Scientist: The target is the UPF0311 protein CITRIK5_60430 from Micrococcaceae, with this sequence: MSQISTPASAAPASVSISGHPDGATGPTPPRLEFLATVAVDVAEPVEVGRTHRGLRRVIPITGGTVTGPGLNGRILPGGADFQLIHSDTASDLDARYVIETDDGDRLYVMNAAYRTGSAEDISALARGERVPAERIYFRCAPRFEVAGETWSWLESTVVIGSGRREPSQVIIDLWTVC

The starting minibinder is: SSFLASLSDAEKRRAFQLAMRITRESGDPKAGSDFYRFLKEQKPDPEKTVENLAEYFEEYRRSR

Here is the predicted structure of the unmutated complex.
């Protein structure tokens, strides 16, 4: 009977001592590890125009570089970014291209992204003007198809990225989510 | 029958982490890619791991 000697008073301390030192609460965010920076060379947009889905543009990809502490290579020509502009402040980006790594493998990239900002800033980017990157939300989650062995783990890895638009390039920093 | 083909995805991810460390510690931006070329040349062996091959590679590079 008195063995339930103080569930009201003693219960929490004996169980939760090992929990969150320093008072932190909530879930721990996943770690990010840097993968590489992709510099995508782009050509003049091909304007399709307004469709029932929005304003369609196709941006040819002519080449580029991939630079990282463990992943280096080049972007092969022949890809494109298939852009859908929903409004004067928001676009969906869908870039498709092949990376050829310095160690001799090929990665097929399917990079879905969102790019948003003020109407003024988005219009400036469309004219080829420089806009500070902190004023533009440009985030992506590329997926990969890999035929070789070295990089096949990318097919089962969540990758995210942060991009910025330069006059002749798109620069994207990529991280793996651990 | 290559060493790389014998690795799990977890071991391949570990090899990438080691390549990043090798590049960072050497200060040579090509060191990680050179490490991958070294791994591609390796044949399977029960005593080889990504860790001990990385140690061998780092030591060899320092001796040159």
């Amino acid at each position: 009977m008195s063995q339930i000697s103080t569930p009201a008073s003693a219960a929490p301390a004996s169980v939760s001592i090992s929990g969150h030192p320093d008072g932190a609460t909530g879930p721990t965010p996943p770690r990010l590890e840097f993968l590489a920076t992709v510099a995508v060379d782009v050509a003049e947009p091909v304007e399709v125009g307004r469709t029932h889905r929005g304003l369609r543009r196709v941006i040819p990809i002519t080449g580029g570089t991939v630079t990282g502490p463990g992943l280096n290579g080049r972007i092969l020509p022949g890809g494109a970014d298939f852009q859908l502009i929903h409004s004067d402040t928001a676009s969906d980006l869908d870039a498709r291209y092949v990376i050829e790594t310095d160690d001799g493998d090929r990665l097929y990239v399917m990079n879905a992204a969102y790019r948003t900002g003020s109407a003024e800033d988005i219009s400036a980017l469309a004219r080829g003007e420089r806009v500070p990157a902190e004023r533009i939300y440009f985030r992506c989650a590329p997926r990969f198809e890999v035929a070789g062995e070295t990089w096949s783990w990318l097919e089962s890895t969540v990758v995210i990225g942060s991009g910025r638009r330069e006059p002749s390039q798109v620069i994207i920093d990529l991280w793996t989510v651990c | 029958s290559s060493f790389l083909a014998s690795l799990s995805d977890a071991e391949k991810r570990r090899a990438f982490q080691l390549a990043m460390r090798i590049t960072r510690e050497s200060g040579d931006p090509k060191a990680g890619s050179d490490f991958y070329r070294f791994l591609k040349e390796q044949k399977p062996d029960p005593e080889k791991t990504v860790e001990n091959l990385a140690e061998y590679f780092e030591e060899y590079r320092r001796s040159r």

Colleague: All the structures here are computed models, and the binding outcomes drawn from them are predictions, not measurements.

Scientist: With Q17V+S33L, would the binder be expected to hold the target more firmly?

Colleague: No, less firmly, according to the prediction. In the starting design, binder Q17 on helix 1 hydrogen-bonds to target E33, and binder S33 on helix 2 to target N72. Valine and leucine side chains cannot make those bonds, which may explain the loss, but the variant has no reliable placement to inspect. The starting design remains our template, the best design so far.

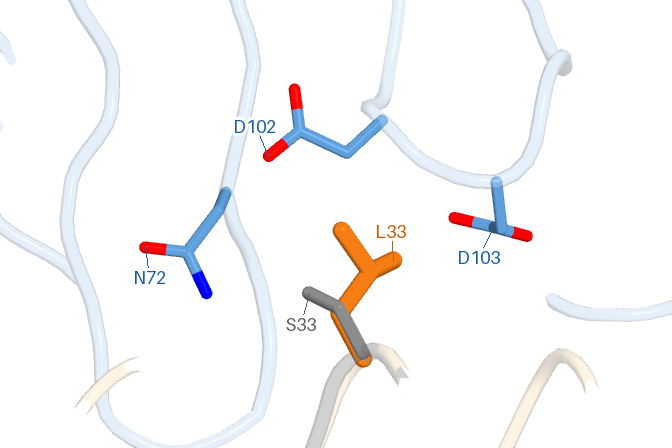
S33L is overlaid on the earlier design's pose, with the old side chain gray, the new one orange, and target N72, D102 and D103 blue. Dashes in these pictures mark polar contacts in a single prediction; some don't hold up in repeat predictions, and the text doesn't count them.

Scientist: How would you classify the predicted effect of R13S+K40R on binding?

Colleague: Greatly decreased. In the template, binder R13 lies against target W153, while binder K40 forms salt bridges with target D103 and D105. Serine is probably too short to cover the tryptophan, and arginine keeps lysine's charge but changes its shape. The modelled complex is too uncertain to say which replacement matters.

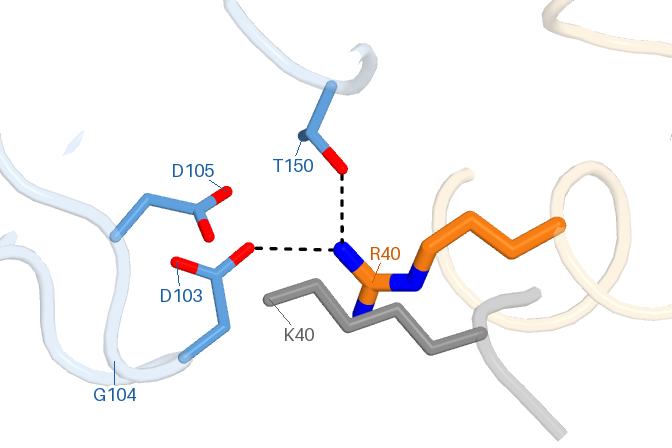
K40R is shown with target D103, D105 and T150.

Scientist: Is the K12R+T23W variant predicted to strengthen or weaken binding?

Colleague: Neither; predicted binding stays about the same. Binder R12 preserves lysine's contacts with target E149, S152 and W153 and also reaches T150. Binder W23 adds packing against target F34 but gives up threonine's hydrogen bond to the target's P69 backbone. Gains and losses may cancel, and the template stays.

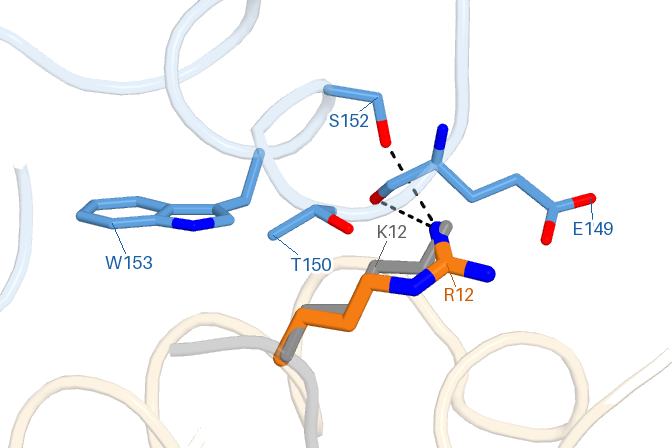
K12R is shown with target E149, T150, S152 and W153.

Scientist: Would Q17R give a firmer predicted hold?

Colleague: Yes, a firmer one in the model. Glutamine's hydrogen bond to target E33 gives way to arginine packing against that residue. Elsewhere, binder S2 gains a hydrogen bond to target E149, and binder Y36 meets target G70. A long, positive side chain plausibly suits this acidic spot, although it forms no salt bridge. This variant becomes the template.

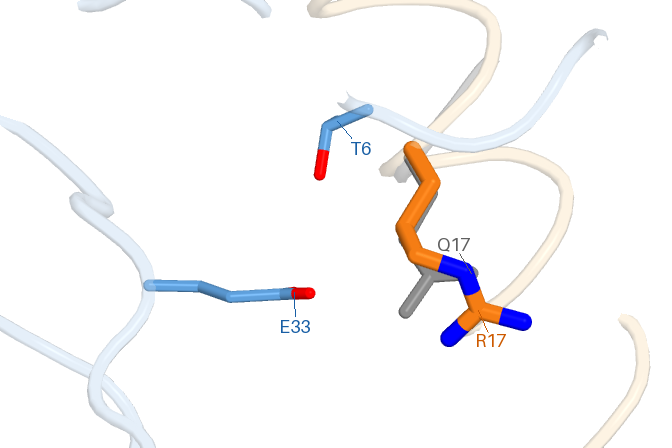
Q17R is shown with target T6 and E33.

Scientist: Is modelled binding increased, decreased or unchanged by G32Y?

Colleague: Decreased, by a large margin. Binder G32, on helix 2, only grazes target P69 and G70. Tyrosine packs against both and against target W151, but the binder shifts, and its T23 loses both packing and the hydrogen bond at P69. I infer that the ring needs more room than this close approach allows.

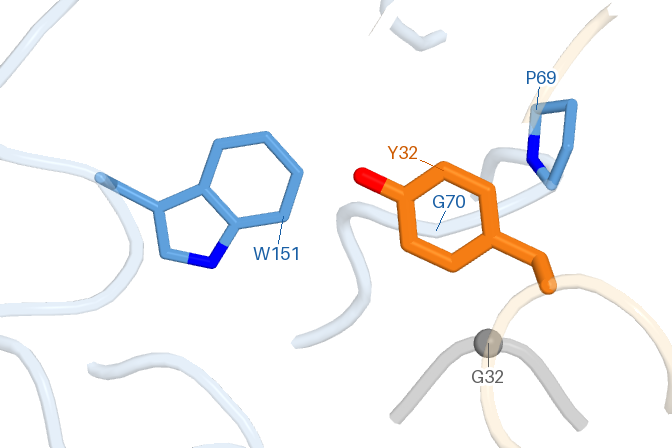
G32Y is shown with target P69, G70 and W151.

Scientist: Should we expect L18M+A19F to strengthen or weaken binding?

Colleague: It is predicted to weaken it sharply. On helix 1 of the template, L18 has no lasting contact with the target, and A19 just brushes target P69 and G70. Phenylalanine might crowd that loop, but the variant finds no convincing pose, and the effects of the two replacements cannot be separated.

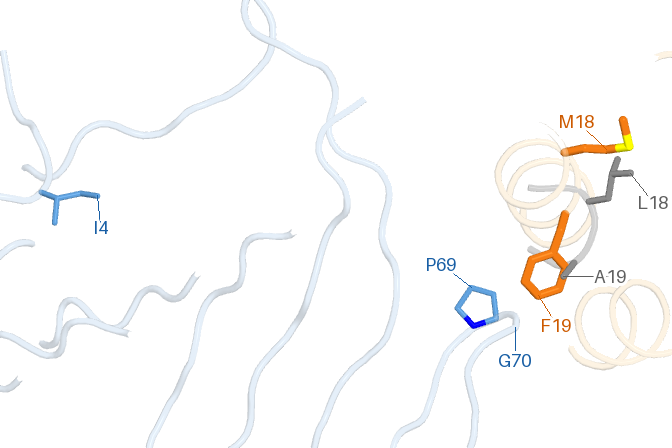
L18M+A19F is shown with target I4, P69 and G70.

Scientist: If the binder carried M20A, would it hold on more firmly?

Colleague: Yes, it is predicted to. Alanine still touches target P69, as methionine does. Binder F16, a helical turn away, now gains packing against target E33, F34 and P69, although binder R17 loses its contact with E33. The shorter side chain seems to let the neighbouring ring settle against the target. M20A joins Q17R in the template.

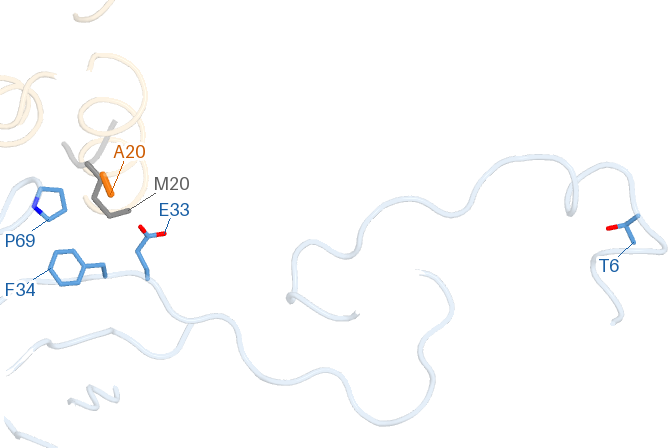
M20A is shown with target E33, F34 and P69.

Scientist: How would you classify the effect of K12Y+F16V?

Colleague: Predicted binding is greatly decreased. Binder K12 in the template hydrogen-bonds to target S152 and the E149 backbone, while binder F16 nestles among target E33, F34, L35, P69, W151 and W153. Tyrosine removes a positive charge, and valine probably cannot fill the ring's space. Either could hurt, and no dependable complex emerges to tell them apart.

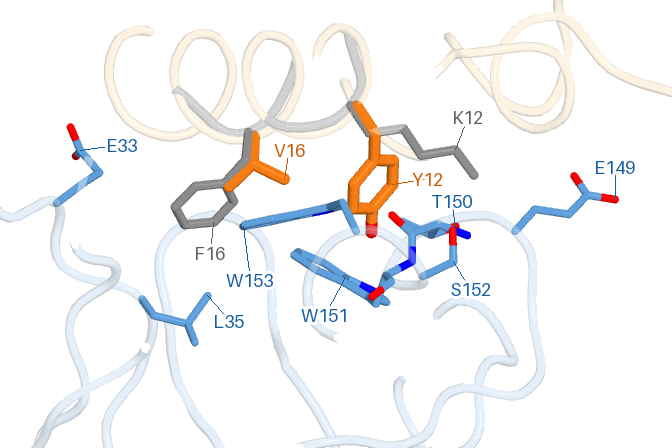
K12Y+F16V is overlaid on the earlier design's pose, with target L35, E149, W151 and W153.

Scientist: Does the prediction have R17P+A20M strengthening or weakening binding?

Colleague: Weakening it considerably. Binder P17 touches target E33, and the template's close approach between its positive R17 and target R31 is gone. The restored methionine still meets target P69, but binder F16 loses target E33 and F34, and binder R24 loses its salt bridge to E33. Methionine probably undoes the earlier gain, and proline may also strain helix 1.

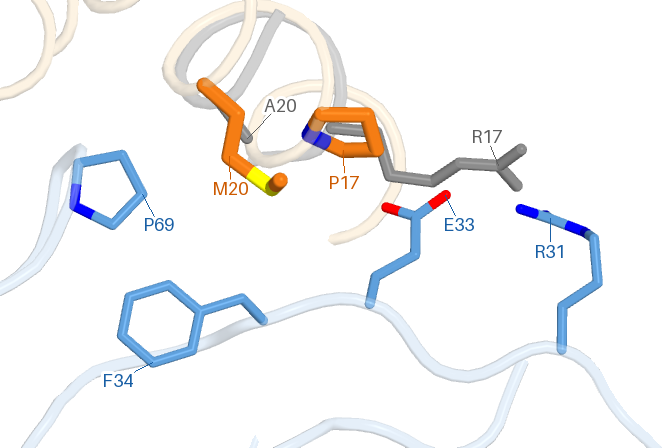
R17P+A20M is shown with target R31, E33, F34 and P69.

Scientist: Would the binder grip the target more firmly with F16L?

Colleague: No, the predicted grip is far weaker. Phenylalanine spans the patch from target L35 and P69 to W151 and W153, whereas leucine keeps only W153. Binder T23 also loses its packing on P69. Since this replacement comes alone, it suggests that being hydrophobic is not enough here and that the broad aromatic ring matters.

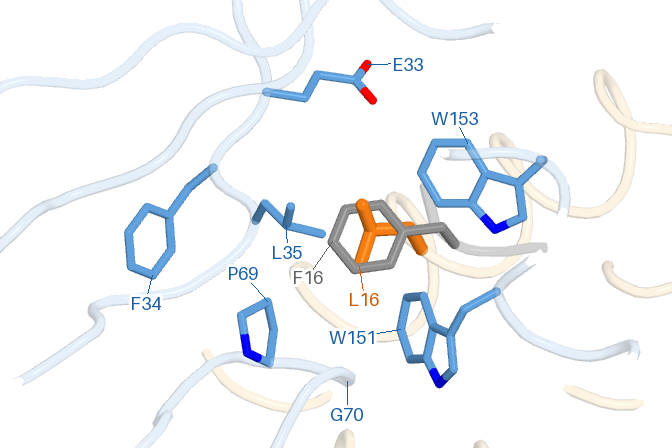
F16L is shown with target L35, P69, W151 and W153.

Scientist: With L4R+K12L, is binding increased, decreased or unchanged?

Colleague: Heavily decreased, in the prediction. Binder L4, in the loop before helix 1, only skims target T150, while binder K12 has hydrogen bonds to target E149 and S152 that a leucine side chain cannot make. I suspect their loss, but the variant's position on the target is unresolved, and the new arginine may contribute.

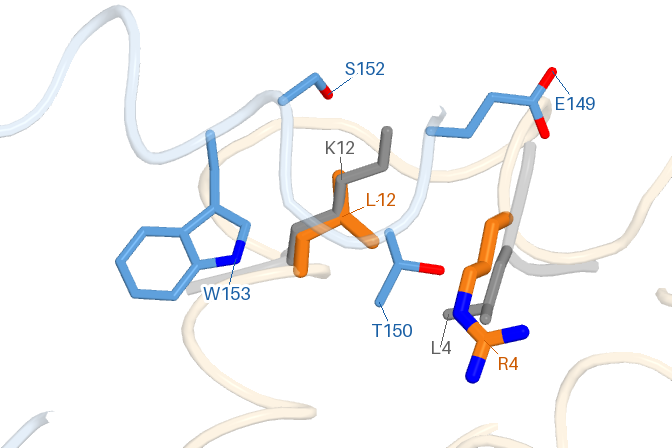
L4R+K12L is shown with target E149, T150, S152 and W153.

Scientist: Is G32V predicted to strengthen or weaken binding?

Colleague: To weaken it greatly. Valine presses against target P69 and G70, where glycine hardly makes contact, but binder F16 loses target F34 and P69, and binder A5 loses target E149. As with tyrosine, local packing comes at the cost of contacts elsewhere. Glycine usually destabilizes a helix, yet here its small size appears to matter more.

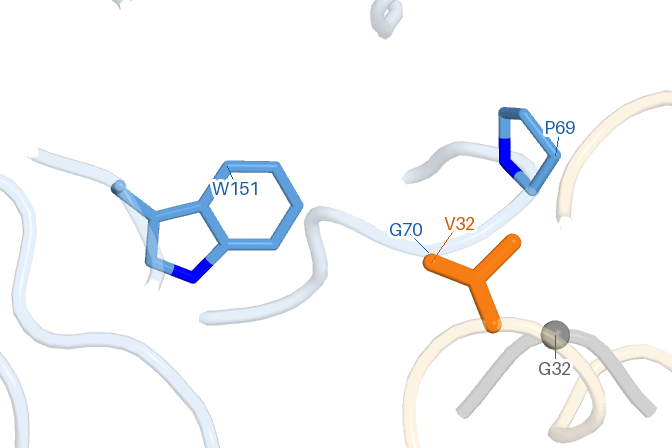
G32V is shown with target P69, G70 and W151.

Scientist: Would A20N make the binder hold on more firmly?

Colleague: No, it is expected to hold about as firmly as before. Asparagine keeps alanine's contact with target P69 and adds hydrogen bonds to target E33 and the F34 backbone, while binder F16 loses P69. The new bonds may only repay the cost of stripping water from the polar groups. The template keeps alanine.

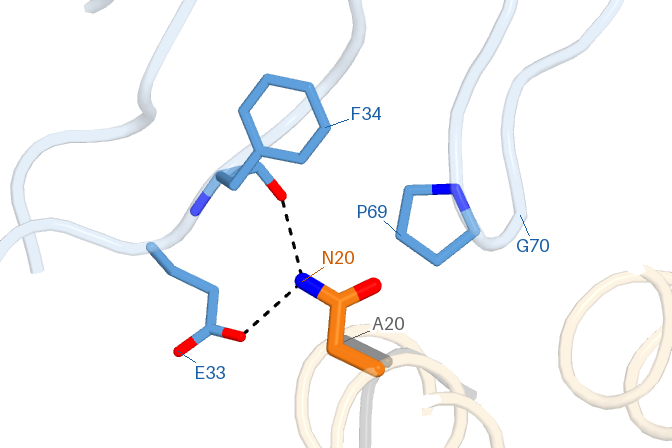
A20N is shown with target E33, F34, P69 and G70.

Scientist: How would you classify the effect of A10D+Y36L?

Colleague: Predicted binding is greatly increased. Binder position 10 makes no stable target contact as alanine or aspartate. On helix 2, binder L36 keeps tyrosine's packing against target G70 and W151 but drops T150. Binder F16 now reaches G70, though it loses target F34 and P69, and binder S33 hydrogen-bonds to the G70 backbone. Binder R17 returns to target E33 and is no longer close to the like charge of target R31.

The smaller leucine may let the helices seat better, but an indirect effect of aspartate cannot be excluded, so the credit belongs to the pair. Both enter the template.

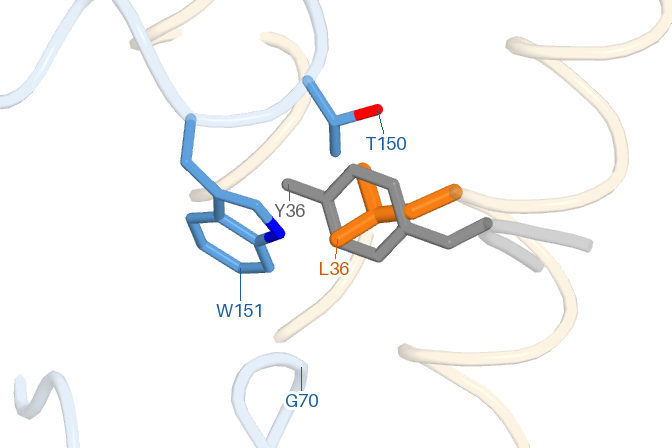
Y36L is shown with target G70, T150 and W151.

Scientist: Is D9T+K12Y expected to strengthen or weaken binding?

Colleague: It is predicted to weaken it substantially. Both new side chains still lie against target W153, but threonine loses aspartate's hydrogen bond to target S156. Tyrosine keeps the bond to the target's E149 backbone while losing lysine's salt bridge to E149 and hydrogen bond to target S152. Packing alone apparently cannot replace these polar links, though each replacement's share is unknown.

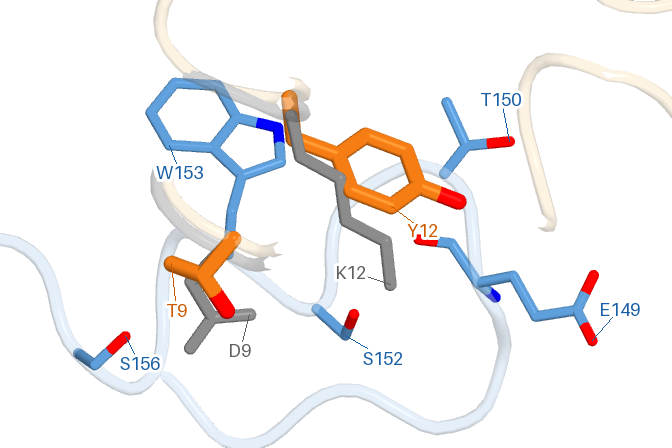
D9T+K12Y is shown with target E149, S152, W153 and S156.

Scientist: With R13Q+A19E, would the hold be firmer?

Colleague: No, the computed hold is much weaker. Binder R13 in the template covers target W153 and hydrogen-bonds to target S156 and T157, which the shorter glutamine may not manage. Glutamate at binder position 19 would put a larger, charged group beside target P69. Both explanations are tentative, because the variant cannot be placed with confidence.

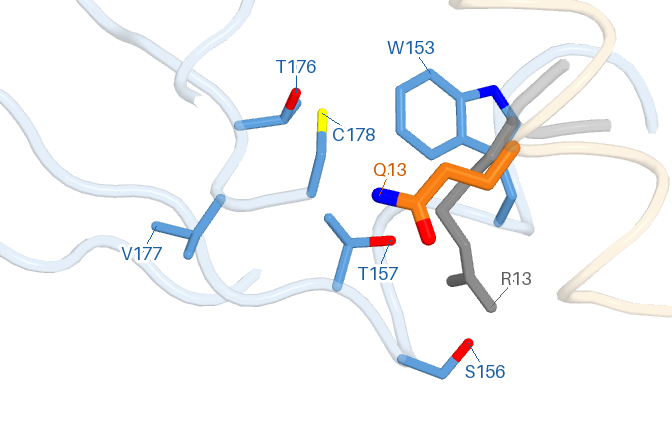
R13Q is shown with target W153, S156 and T157.

Scientist: Which design comes out best overall?

Colleague: The template carrying A10D+Q17R+M20A+Y36L, which has a confidently modelled interface and is predicted to bind far better than the start. Its sequence is: SSFLASLSDDEKRRAFRLAARITRESGDPKAGSDFLRFLKEQKPDPEKTVENLAEYFEEYRRSR

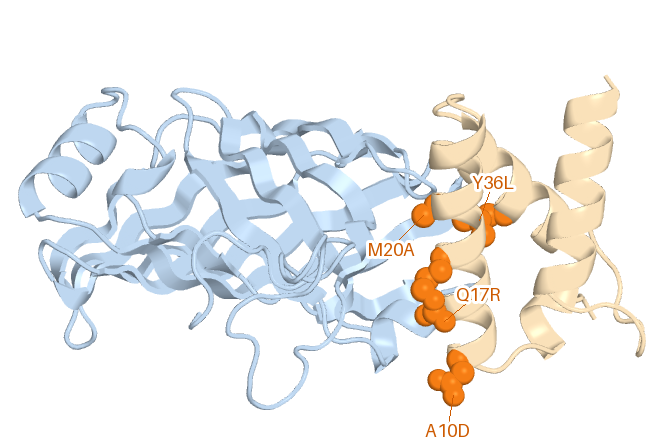
The whole final complex is shown with the target pale blue, the binder pale orange, and the side chains that differ from the start as orange spheres.

Scientist: What does this target want from a binder?

Colleague: The predictions favor a hydrophobic core, with binder F16 against target L35, G70, W151 and W153, and binder L36 beside it, though leucine's benefit is seen only together with D10. Along helix 1, they favor side chains that both pack on W153 and make polar links: binder D9 to target S156, binder R13 to target S156 and T157, and lysine or perhaps arginine at binder position 12 to target E149 and S152.

Around that core, binder R17 and R24 meet target E33, and binder K30, R37 and K40 pair with target D102, D103 and D105, so positive charges seem to suit the rim. Facing the target loop from P69 to N72, the models favor small binder residues: G32, probably A19, alanine or asparagine at 20, and T23 and S33 for hydrogen bonds.

They argue against shrinking F16 or adding bulk at 32. Less certainly, since those replacements come in pairs, they also disfavor enlarging A19, removing the positive charge at 12 or 13, and putting proline into helix 1.